# Designing a minibinder for a Bacteroidota Dabb family protein

The starting design is a helical minibinder of 94 residues, resting its first and third helices against a Dabb family protein from a Bacteroidota bacterium.

Target sequence: MVKHVVCWQLKPDFSPVEKQEKLQLMSKALLDLKGKIPVIRAIEVGINDSAIDPNNFDICLIVTFDSAEDLQLYQQHPEHLLVKDLVKALAYSRACVDYNF

Starting design: QKYYEVSDRDVEKFATALLDARGNNDKERMREVAEIAVYYAVRVKNDEDIAGSFATFALYALRFGFDFSGLKEYGLSDEQIEAIEKALEEAANR

Co-folded model of the target and the binder:
Amino acid sequence: MVKHVVCWQLKPDFSPVEKQEKLQLMSKALLDLKGKIPVIRAIEVGINDSAIDPNNFDICLIVTFDSAEDLQLYQQHPEHLLVKDLVKALAYSRACVDYNF
Amino acid sequence: QKYYEVSDRDVEKFATALLDARGNNDKERMREVAEIAVYYAVRVKNDEDIAGSFATFALYALRFGFDFSGLKEYGLSDEQIEAIEKALEEAANR
């Protein structure tokens, strides 16, 4: 099986209130992919708790697939492409790890 | 030529509108969004990545509600329609 782990930092232009609103928007859009893309086995989204460390990345996505082929189907899926452009409008930085387990 | 200055804020709003229309199965709204996305995709001057995002939105919406045959009713030539289709596909494949 494959885990797809992605963390983002949102653009620095947002006020604290705006940033929290955008994080909730991203979280909802990402979580809603579960019902739209059949190859997703499991999906989680975590938002950084700034009380722990405000310098961490802001939001993390963890998706489980049966295979690397299914990960590719996910990445090219039209529903994912729409969310990718939403995320591109909000995020400044991205880090990704894909691993077999 | 008219050029529109748009920002990442506009990309966010447009993506959100598409997600909402898709979730409600609102095909009429999807078609309206597709027409506006095509309009912006060819007129945005200030950022190729933003123009690419609008092209992606147009193709997403067209998959669910609107075909290119309607663009001839707005006076576009076959060559202009084909150029738009190619630009949208190239932008969406990034």
């Amino acid at each position: 099986m494959v885990k797809h782990v992605v963390c983002w930092q949102l653009k620095p232009d947002f006020s604290p209130v705006e940033k929290q609103e955008k994080l909730q928007l991203m979280s909802k859009a990402l979580l809603d992919l579960k019902g739209k893309i059949p190859v997703i086995r499991a999906i989680e989204v975590g938002i950084n708790d700034s009380a722990i460390d405000p310098n961490n990345f802001d939001i993390c996505l963890i998706v489980t697939f049966d295979s690397a082929e299914d990960l590719q189907l996910y990445q090219q899926h039209p529903e994912h492409l729409l969310v990718k452009d939403l995320v591109k409008a909000l995020a400044y930085s991205r880090a990704c790890v894909d691993y077999n387990f | 030529q008219k050029y529109y200055e748009v920002s990442d804020r506009d990309v966010e709003k447009f993506a959100t509108a598409l997600l909402d229309a898709r979730g409600n199965n609102d095909k009429e709204r999807m078609r309206e969004v597709a027409e506006i996305a095509v309009y912006y995709a060819v007129r945005v001057k200030n950022d190729e990545d933003i123009a690419g995002s609008f092209a992606t939105f147009a193709l997403y919406a067209l998959r669910f509600g609107f075909d290119f045959s309607g663009l001839k009713e707005y006076g576009l030539s076959d060559e202009q329609i084909e150029a738009i289709e190619k630009a949208l596909e190239e932008a969406a494949n990034r």

The binder's Ala15, Leu18, Leu19, Phe57 and Tyr60 cover a hydrophobic patch formed by the target's Leu82 and Leu86. Around it, the binder's Asp8, Glu12 and Arg22 form salt bridges with the target's Lys11, Lys22 and Glu79, respectively.

Every structure and change in binding here is computed, and none is measured. Each mutant alters the running best binder and is compared with it.

## 1. L18M+L19P

Leu18 and Leu19, in helix 1, both touch the target's Leu82. Is L18M+L19P predicted to strengthen or weaken binding?

To weaken it greatly, leaving no reliable pose. Proline lacks the backbone NH that a helix needs, making it the likelier culprit, though methionine may contribute.

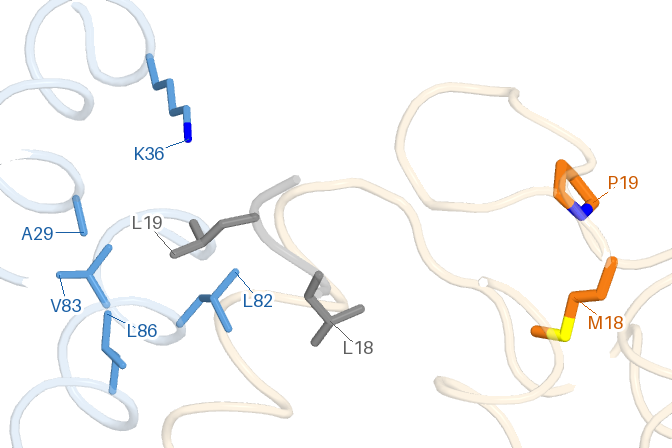
L19P and L18M laid onto the earlier pose near the target's Leu82 and Leu86, with old side chains gray, new ones orange and target residues blue. Each close-up shows one of several predicted models, with close polar atoms joined by dashes; a bond that most other predictions lack is treated as absent in the text.

## 2. D8Y+L19F

In helix 1, Asp8 pairs with the target's Lys11 and touches its Ala89, while Leu19 meets its Leu82. What is the predicted effect of D8Y+L19F?

Negative, and strongly so. The binder's placement becomes uncertain. Tyrosine gives up a salt bridge, and phenylalanine may fit poorly in leucine's space.

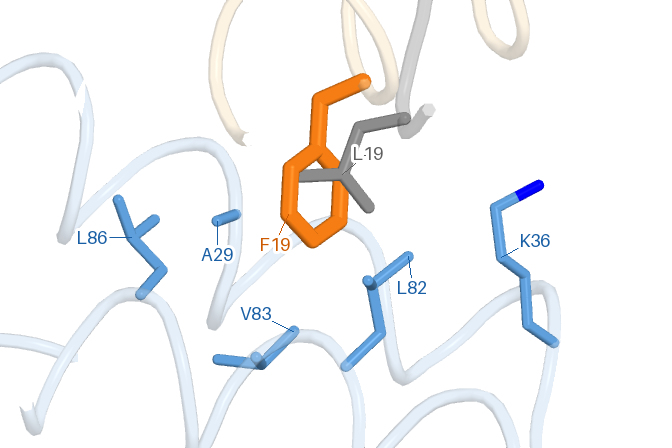
L19F with the target's Ala29, Leu82 and Leu86.

## 3. T16S+Y60W

Thr16 in helix 1 grazes the target's Leu25 and Leu86. Tyr60 in helix 3 lies against the target's Leu82 and hydrogen-bonds to its Glu79. How does T16S+Y60W compare with the running best in predicted affinity?

It falls far short, without a dependable pose. Serine sheds a methyl group, and tryptophan replaces the hydroxyl-bearing ring with a bulkier one; either could hurt.

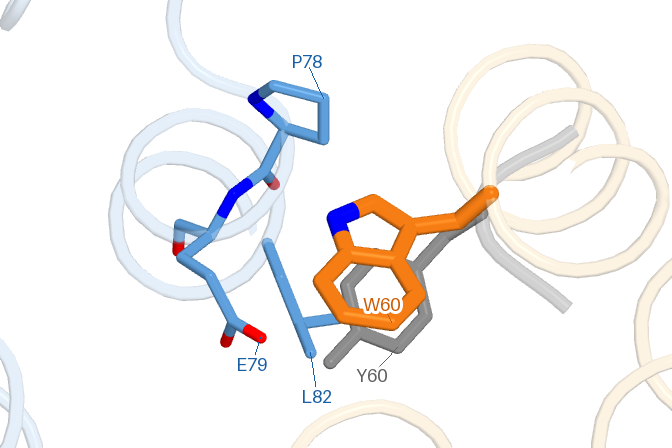
Y60W with the target's Pro78, Glu79 and Leu82.

## 4. T16V+M30L

Thr16 only brushes the target's Leu25 and Leu86, and Met30 in helix 2 has no lasting contact. What is the net predicted effect of T16V+M30L?

A large gain, making this the running best. Val16 now sits against the target's Leu25, and the binder's Phe64 reaches the target's Glu79. Trading threonine's hydroxyl for a methyl plausibly suits the leucine surface. Leu30 makes no steady contact but may help through the fold, so the credit cannot be divided.

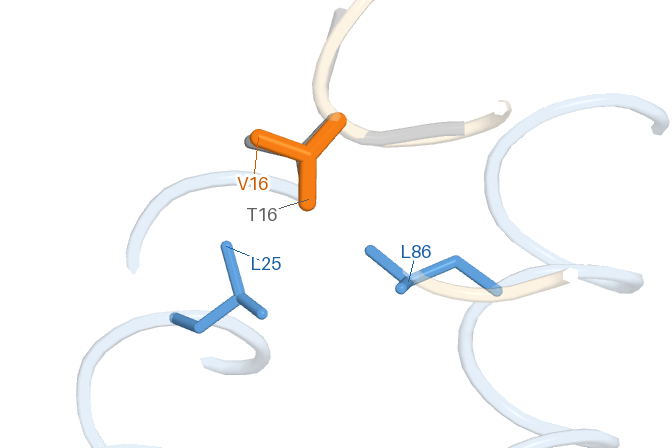
T16V with the target's Leu25 and Leu86.

## 5. A15I

Ala15, in helix 1, touches the target's Leu86. Should we expect A15I to strengthen or weaken binding?

The prediction is much weaker binding and no trustworthy pose. This single mutation suggests that space here is tight: a larger, branched side chain probably holds the helices apart.

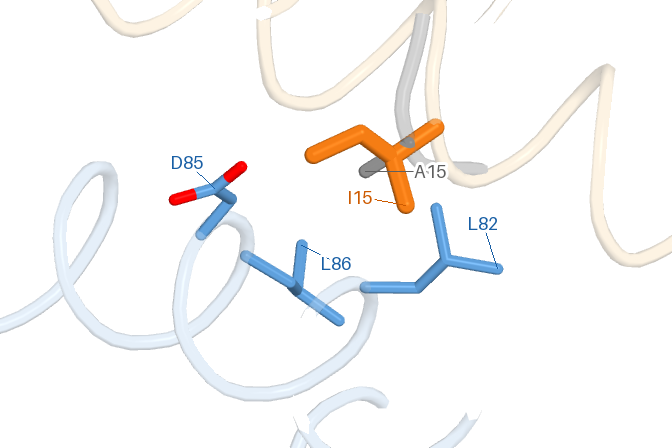
A15I with the target's Leu82, Asp85 and Leu86.

## 6. T56L

Thr56, in helix 3, touches the target's Leu81 and hydrogen-bonds to its Asp85. What does T56L do to predicted binding?

Negative, by a wide margin, and the docking is uncertain. Leucine cannot make that hydrogen bond, and in this setting apparently nothing compensates.

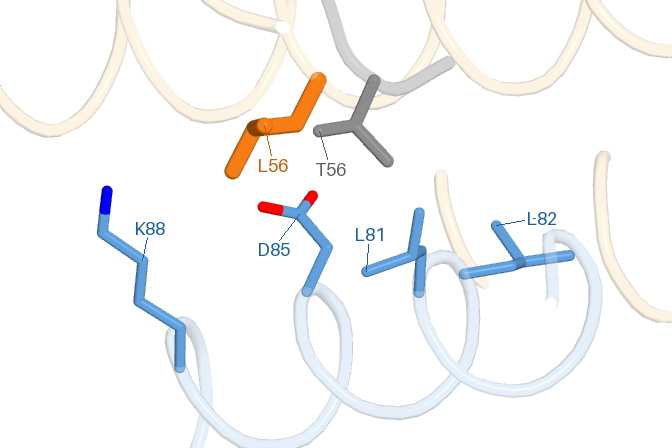
T56L with the target's Leu81, Leu82, Asp85 and Lys88.

## 7. D8P+F57K

Asp8 pairs with the target's Lys11, and Phe57 in helix 3 covers the target's Leu82 and Asp85. Where does D8P+F57K stand in predicted affinity?

Far below the running best, with no convincing pose. Proline removes a charge pair, while lysine puts a charge where an aromatic ring shielded a leucine. Both are plausible costs.

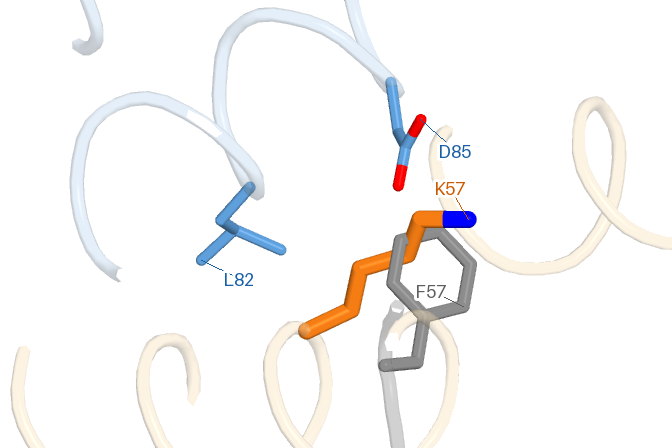
F57K with the target's Leu82 and Asp85.

## 8. L19V+Y60R

Leu19 and Tyr60 both meet the target's Leu82; Tyr60 also touches its Pro78 and hydrogen-bonds to its Glu79. What net change is predicted for L19V+Y60R?

A large loss, and the pose is unresolved. Arginine could in principle pair with that glutamate, but losing the ring and shortening residue 19 may leave the patch poorly covered.

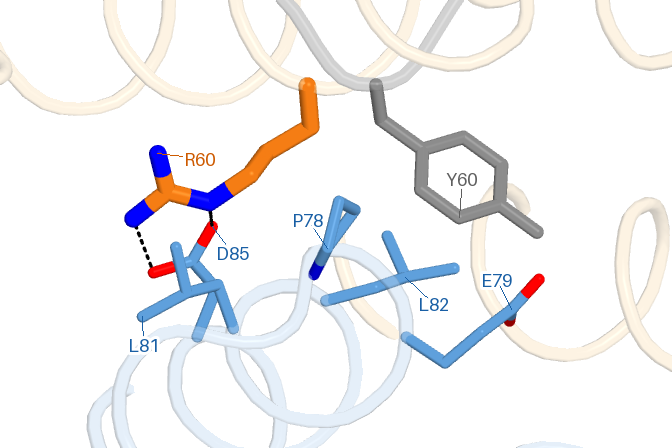
Y60R with the target's Pro78, Glu79 and Leu82.

## 9. V16T+S53Q

Val16 contacts the target's Leu25, and Ser53 in helix 3 hydrogen-bonds to the target's Asp85. Is V16T+S53Q predicted to tighten or loosen binding?

To loosen it sharply, with no credible placement. Threonine restores a polar group beside a leucine, and glutamine may be too long for serine's close hydrogen bond.

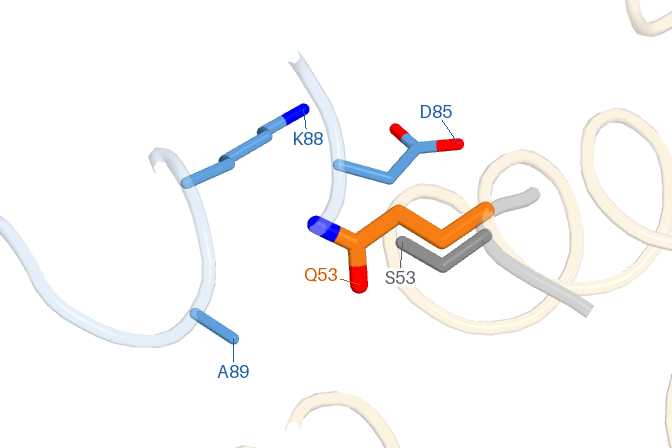
S53Q with the target's Asp85, Lys88 and Ala89.

## 10. E12Y+S53V

Glu12, in helix 1, pairs with the target's Lys22 and lies along its Leu86 and Leu90. Ser53 bonds to the target's Asp85. What verdict describes the predicted effect of E12Y+S53V?

Negative, and heavily so. No clear pose emerges. Tyrosine cannot form the salt bridge and valine cannot form the hydrogen bond, so two polar anchors probably go together.

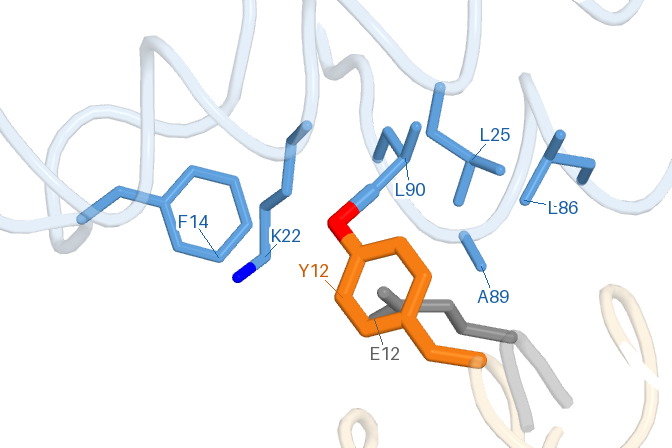
E12Y with the target's Lys22, Leu25, Leu86 and Leu90.

## 11. L18Y+F57Y

Leu18 and Phe57 both contact the target's Leu82, with Phe57 also against its Asp85. How does the modelled affinity of L18Y+F57Y compare?

It trails the running best by far, and its placement is doubtful. Both mutations bring hydroxyls toward a hydrophobic patch, and residue 18 also grows, which may cause crowding.

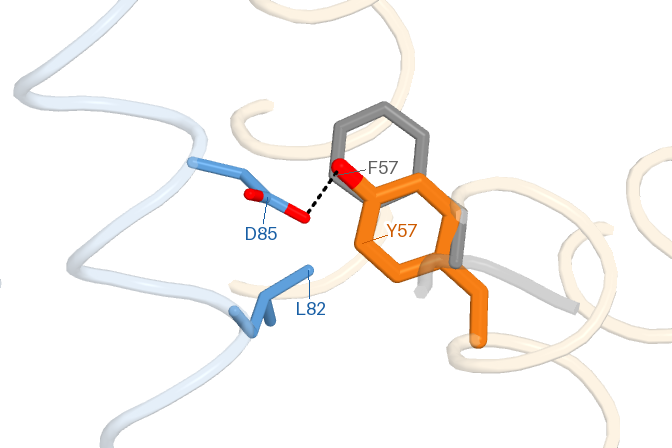
F57Y with the target's Leu82 and Asp85.

## 12. R22S+S53K

Arg22 in helix 1 pairs with the target's Glu79, and Ser53 bonds to the target's Asp85. On balance, what is predicted for R22S+S53K?

A steep loss, without a reliable pose. Serine gives up one salt bridge. Lysine might supply another with the aspartate, but may be too long to fit there.

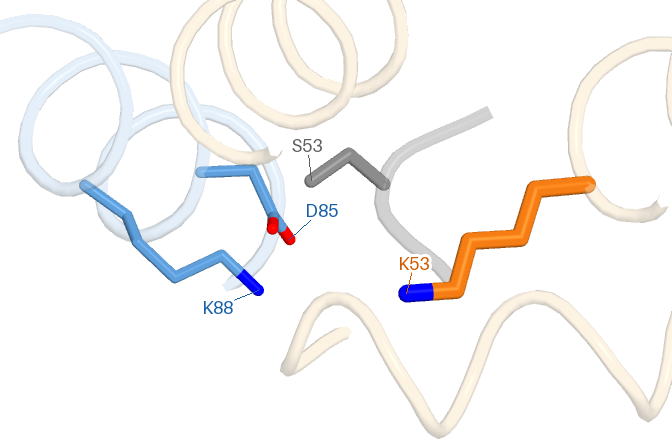
S53K laid onto the earlier pose, with the target's Asp85 and Lys88.

## 13. D8N+S53P

Asp8 and Ser53 engage the target's Lys11 and Asp85, respectively. Does D8N+S53P strengthen or weaken predicted binding?

It weakens it greatly, leaving the docking uncertain. Asparagine keeps aspartate's shape without its charge, but this is no clean test of charge, because proline also removes a hydroxyl and may distort helix 3.

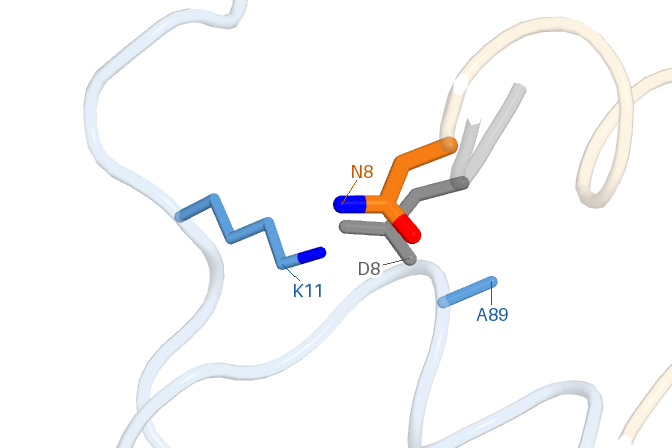
D8N with the target's Lys11 and Ala89.

## 14. I50L

Ile50, in helix 3, has no persistent target contact. What is the predicted effect of I50L?

Negative, though less drastically than the earlier losses. Leu50 makes no steady contact either, and the binder's Arg9 no longer sits near the like charge of the target's Lys22. That should be a relief, so the contacts do not explain the result.

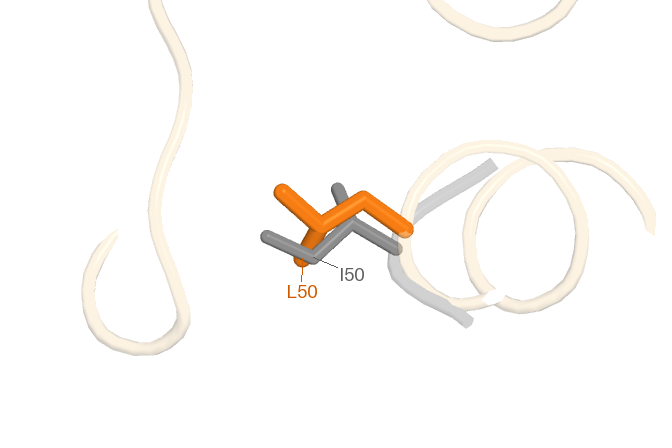
I50L, with no target residue close enough to draw.

## 15. D8I+N93D

Asp8 meets the target's Lys11 and Ala89, while Asn93 in helix 5 has no regular partner. How does D8I+N93D measure up in expected affinity?

It falls well short, a large drop with no dependable pose. Every mutant that removes the charge at position 8 has fared poorly, which implicates the salt bridge, although each carries a second mutation.

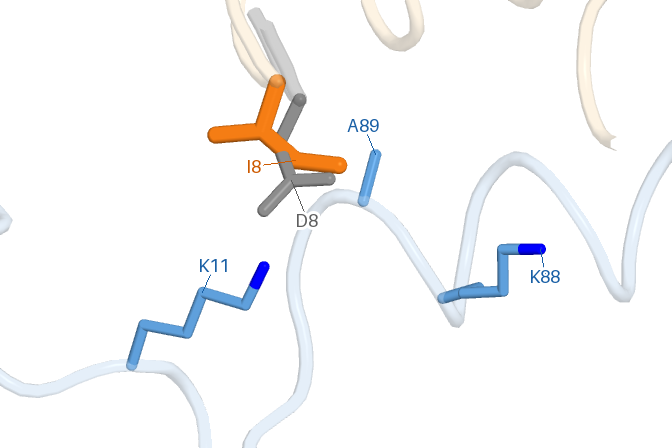
D8I with the target's Lys11, Lys88 and Ala89.

## 16. E12V+L18F

Glu12 bridges to the target's Lys22 beside its Leu86 and Leu90, and Leu18 touches its Leu82. What is the net predicted result of E12V+L18F?

A large loss, with the pose again in doubt. Valine lacks glutamate's reach and charge, and phenylalanine may not fit leucine's niche.

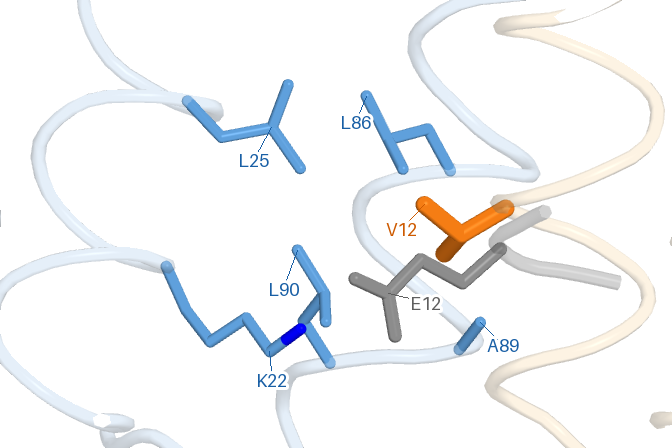
E12V laid onto the earlier pose, with the target's Lys22, Leu86 and Leu90.

## 17. E35F

Glu35, in helix 2, makes no sustained contact with the target. Is E35F predicted to strengthen or weaken binding?

To strengthen it, and this becomes the running best. Phe35 has no steady contact either, but the binder's Asp49 and Arg94 gain salt bridges with the target's Lys88 and Asp85, respectively. The binder's Arg9 also leaves the target's Lys22. The effect seems indirect, perhaps through how the binder's helices settle together.

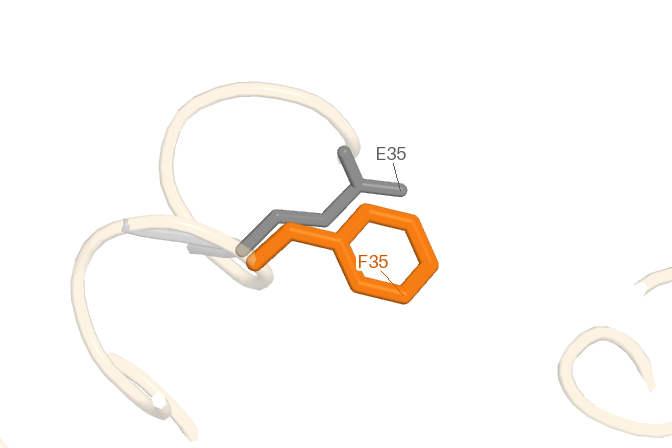
E35F, with no target residue near enough to show.

## 18. I50L+T56L

Ile50 still lacks a steady contact, and Thr56 touches the target's Leu81 and bonds to its Asp85. How does I50L+T56L affect predicted binding?

Positive, giving a new running best in a shifted pose. Leu50 now touches the target's Asp85, and Leu56 its Pro78. The binder's Tyr3 gains contacts with the target's Lys11 and Pro12, plus a backbone hydrogen bond to its Asp13. The binder's Arg9 loses contacts with the target's Phe14 and Ala89 but escapes the like charge of its Lys11.

Each mutation alone lowered predicted binding. Together they may support a different seating, though Phe35, absent from those earlier mutants, could also be what permits it.

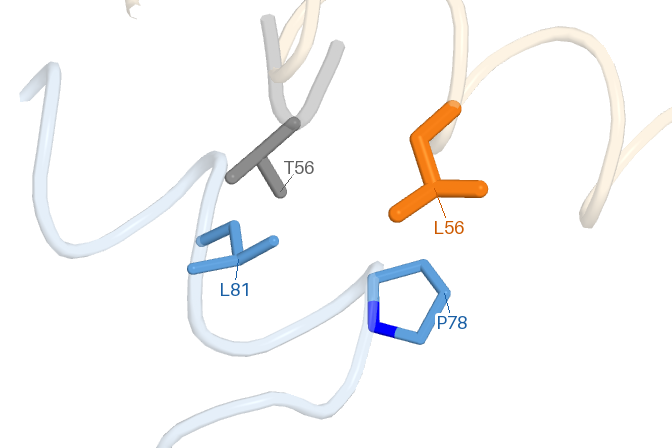
T56L with the target's Pro78 and Leu81, the old binder laid onto the new pose.

## 19. R31A

Arg31, in helix 2, has no stable target partner. How does R31A compare with the running best in predicted affinity?

It matches it closely and is not carried forward. Ala31 makes no steady contact, and the binder's Leu56 loses touch with the target's Pro78. Neither the arginine nor that contact appears decisive by itself.

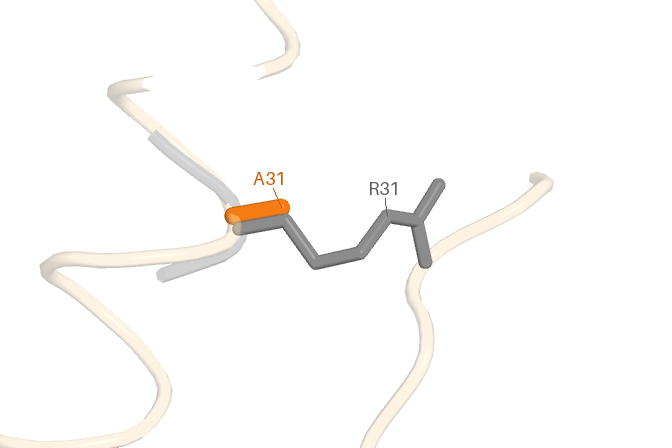
R31A, with no target residue within drawing range.

## What this target wants

The best design is mutant 18, carrying T16V+M30L+E35F+I50L+T56L. It is predicted to bind far better than the start, with a confidently modelled interface.

Final design: QKYYEVSDRDVEKFAVALLDARGNNDKERLREVAFIAVYYAVRVKNDEDLAGSFALFALYALRFGFDFSGLKEYGLSDEQIEAIEKALEEAANR

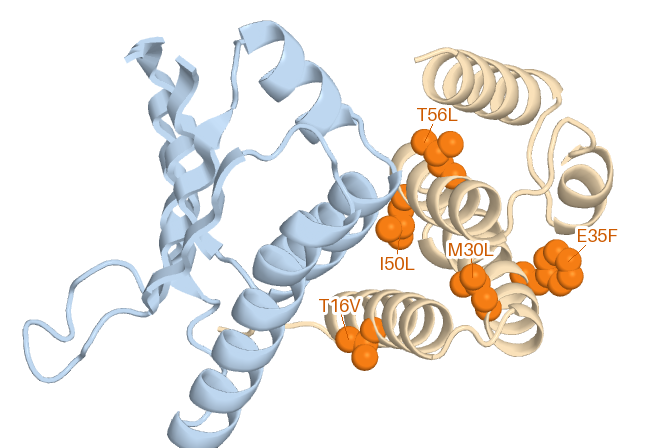
The final complex, target pale blue and binder pale orange, with side chains that differ from the start as orange spheres.

The predictions favor closely fitted hydrophobic cover for the target's Leu25, Leu82 and Leu86. On the binder, that means small Ala15, nonpolar Val16, leucines at 18 and 19, and aromatic Phe54 and Phe57.

Around this patch they favor matched polar partners: the binder's Asp8, Glu12, Arg22 and Ser53 for the target's Lys11, Lys22, Glu79 and Asp85, respectively. In the final pose, the binder's Tyr60 hydrogen-bonds to the target's His77, and its Tyr3 and Tyr4 lie along the target loop around Asp13. Leucines at binder positions 50 and 56 are favored only as a pair, tested with Phe35 present.

The predictions argue against added bulk at binder position 15. Less firmly, since these mutations came in pairs, they disfavor prolines in the contacting helices, larger or polar groups over the target's Leu82, and loss of the surrounding salt bridges or Ser53's hydrogen bond.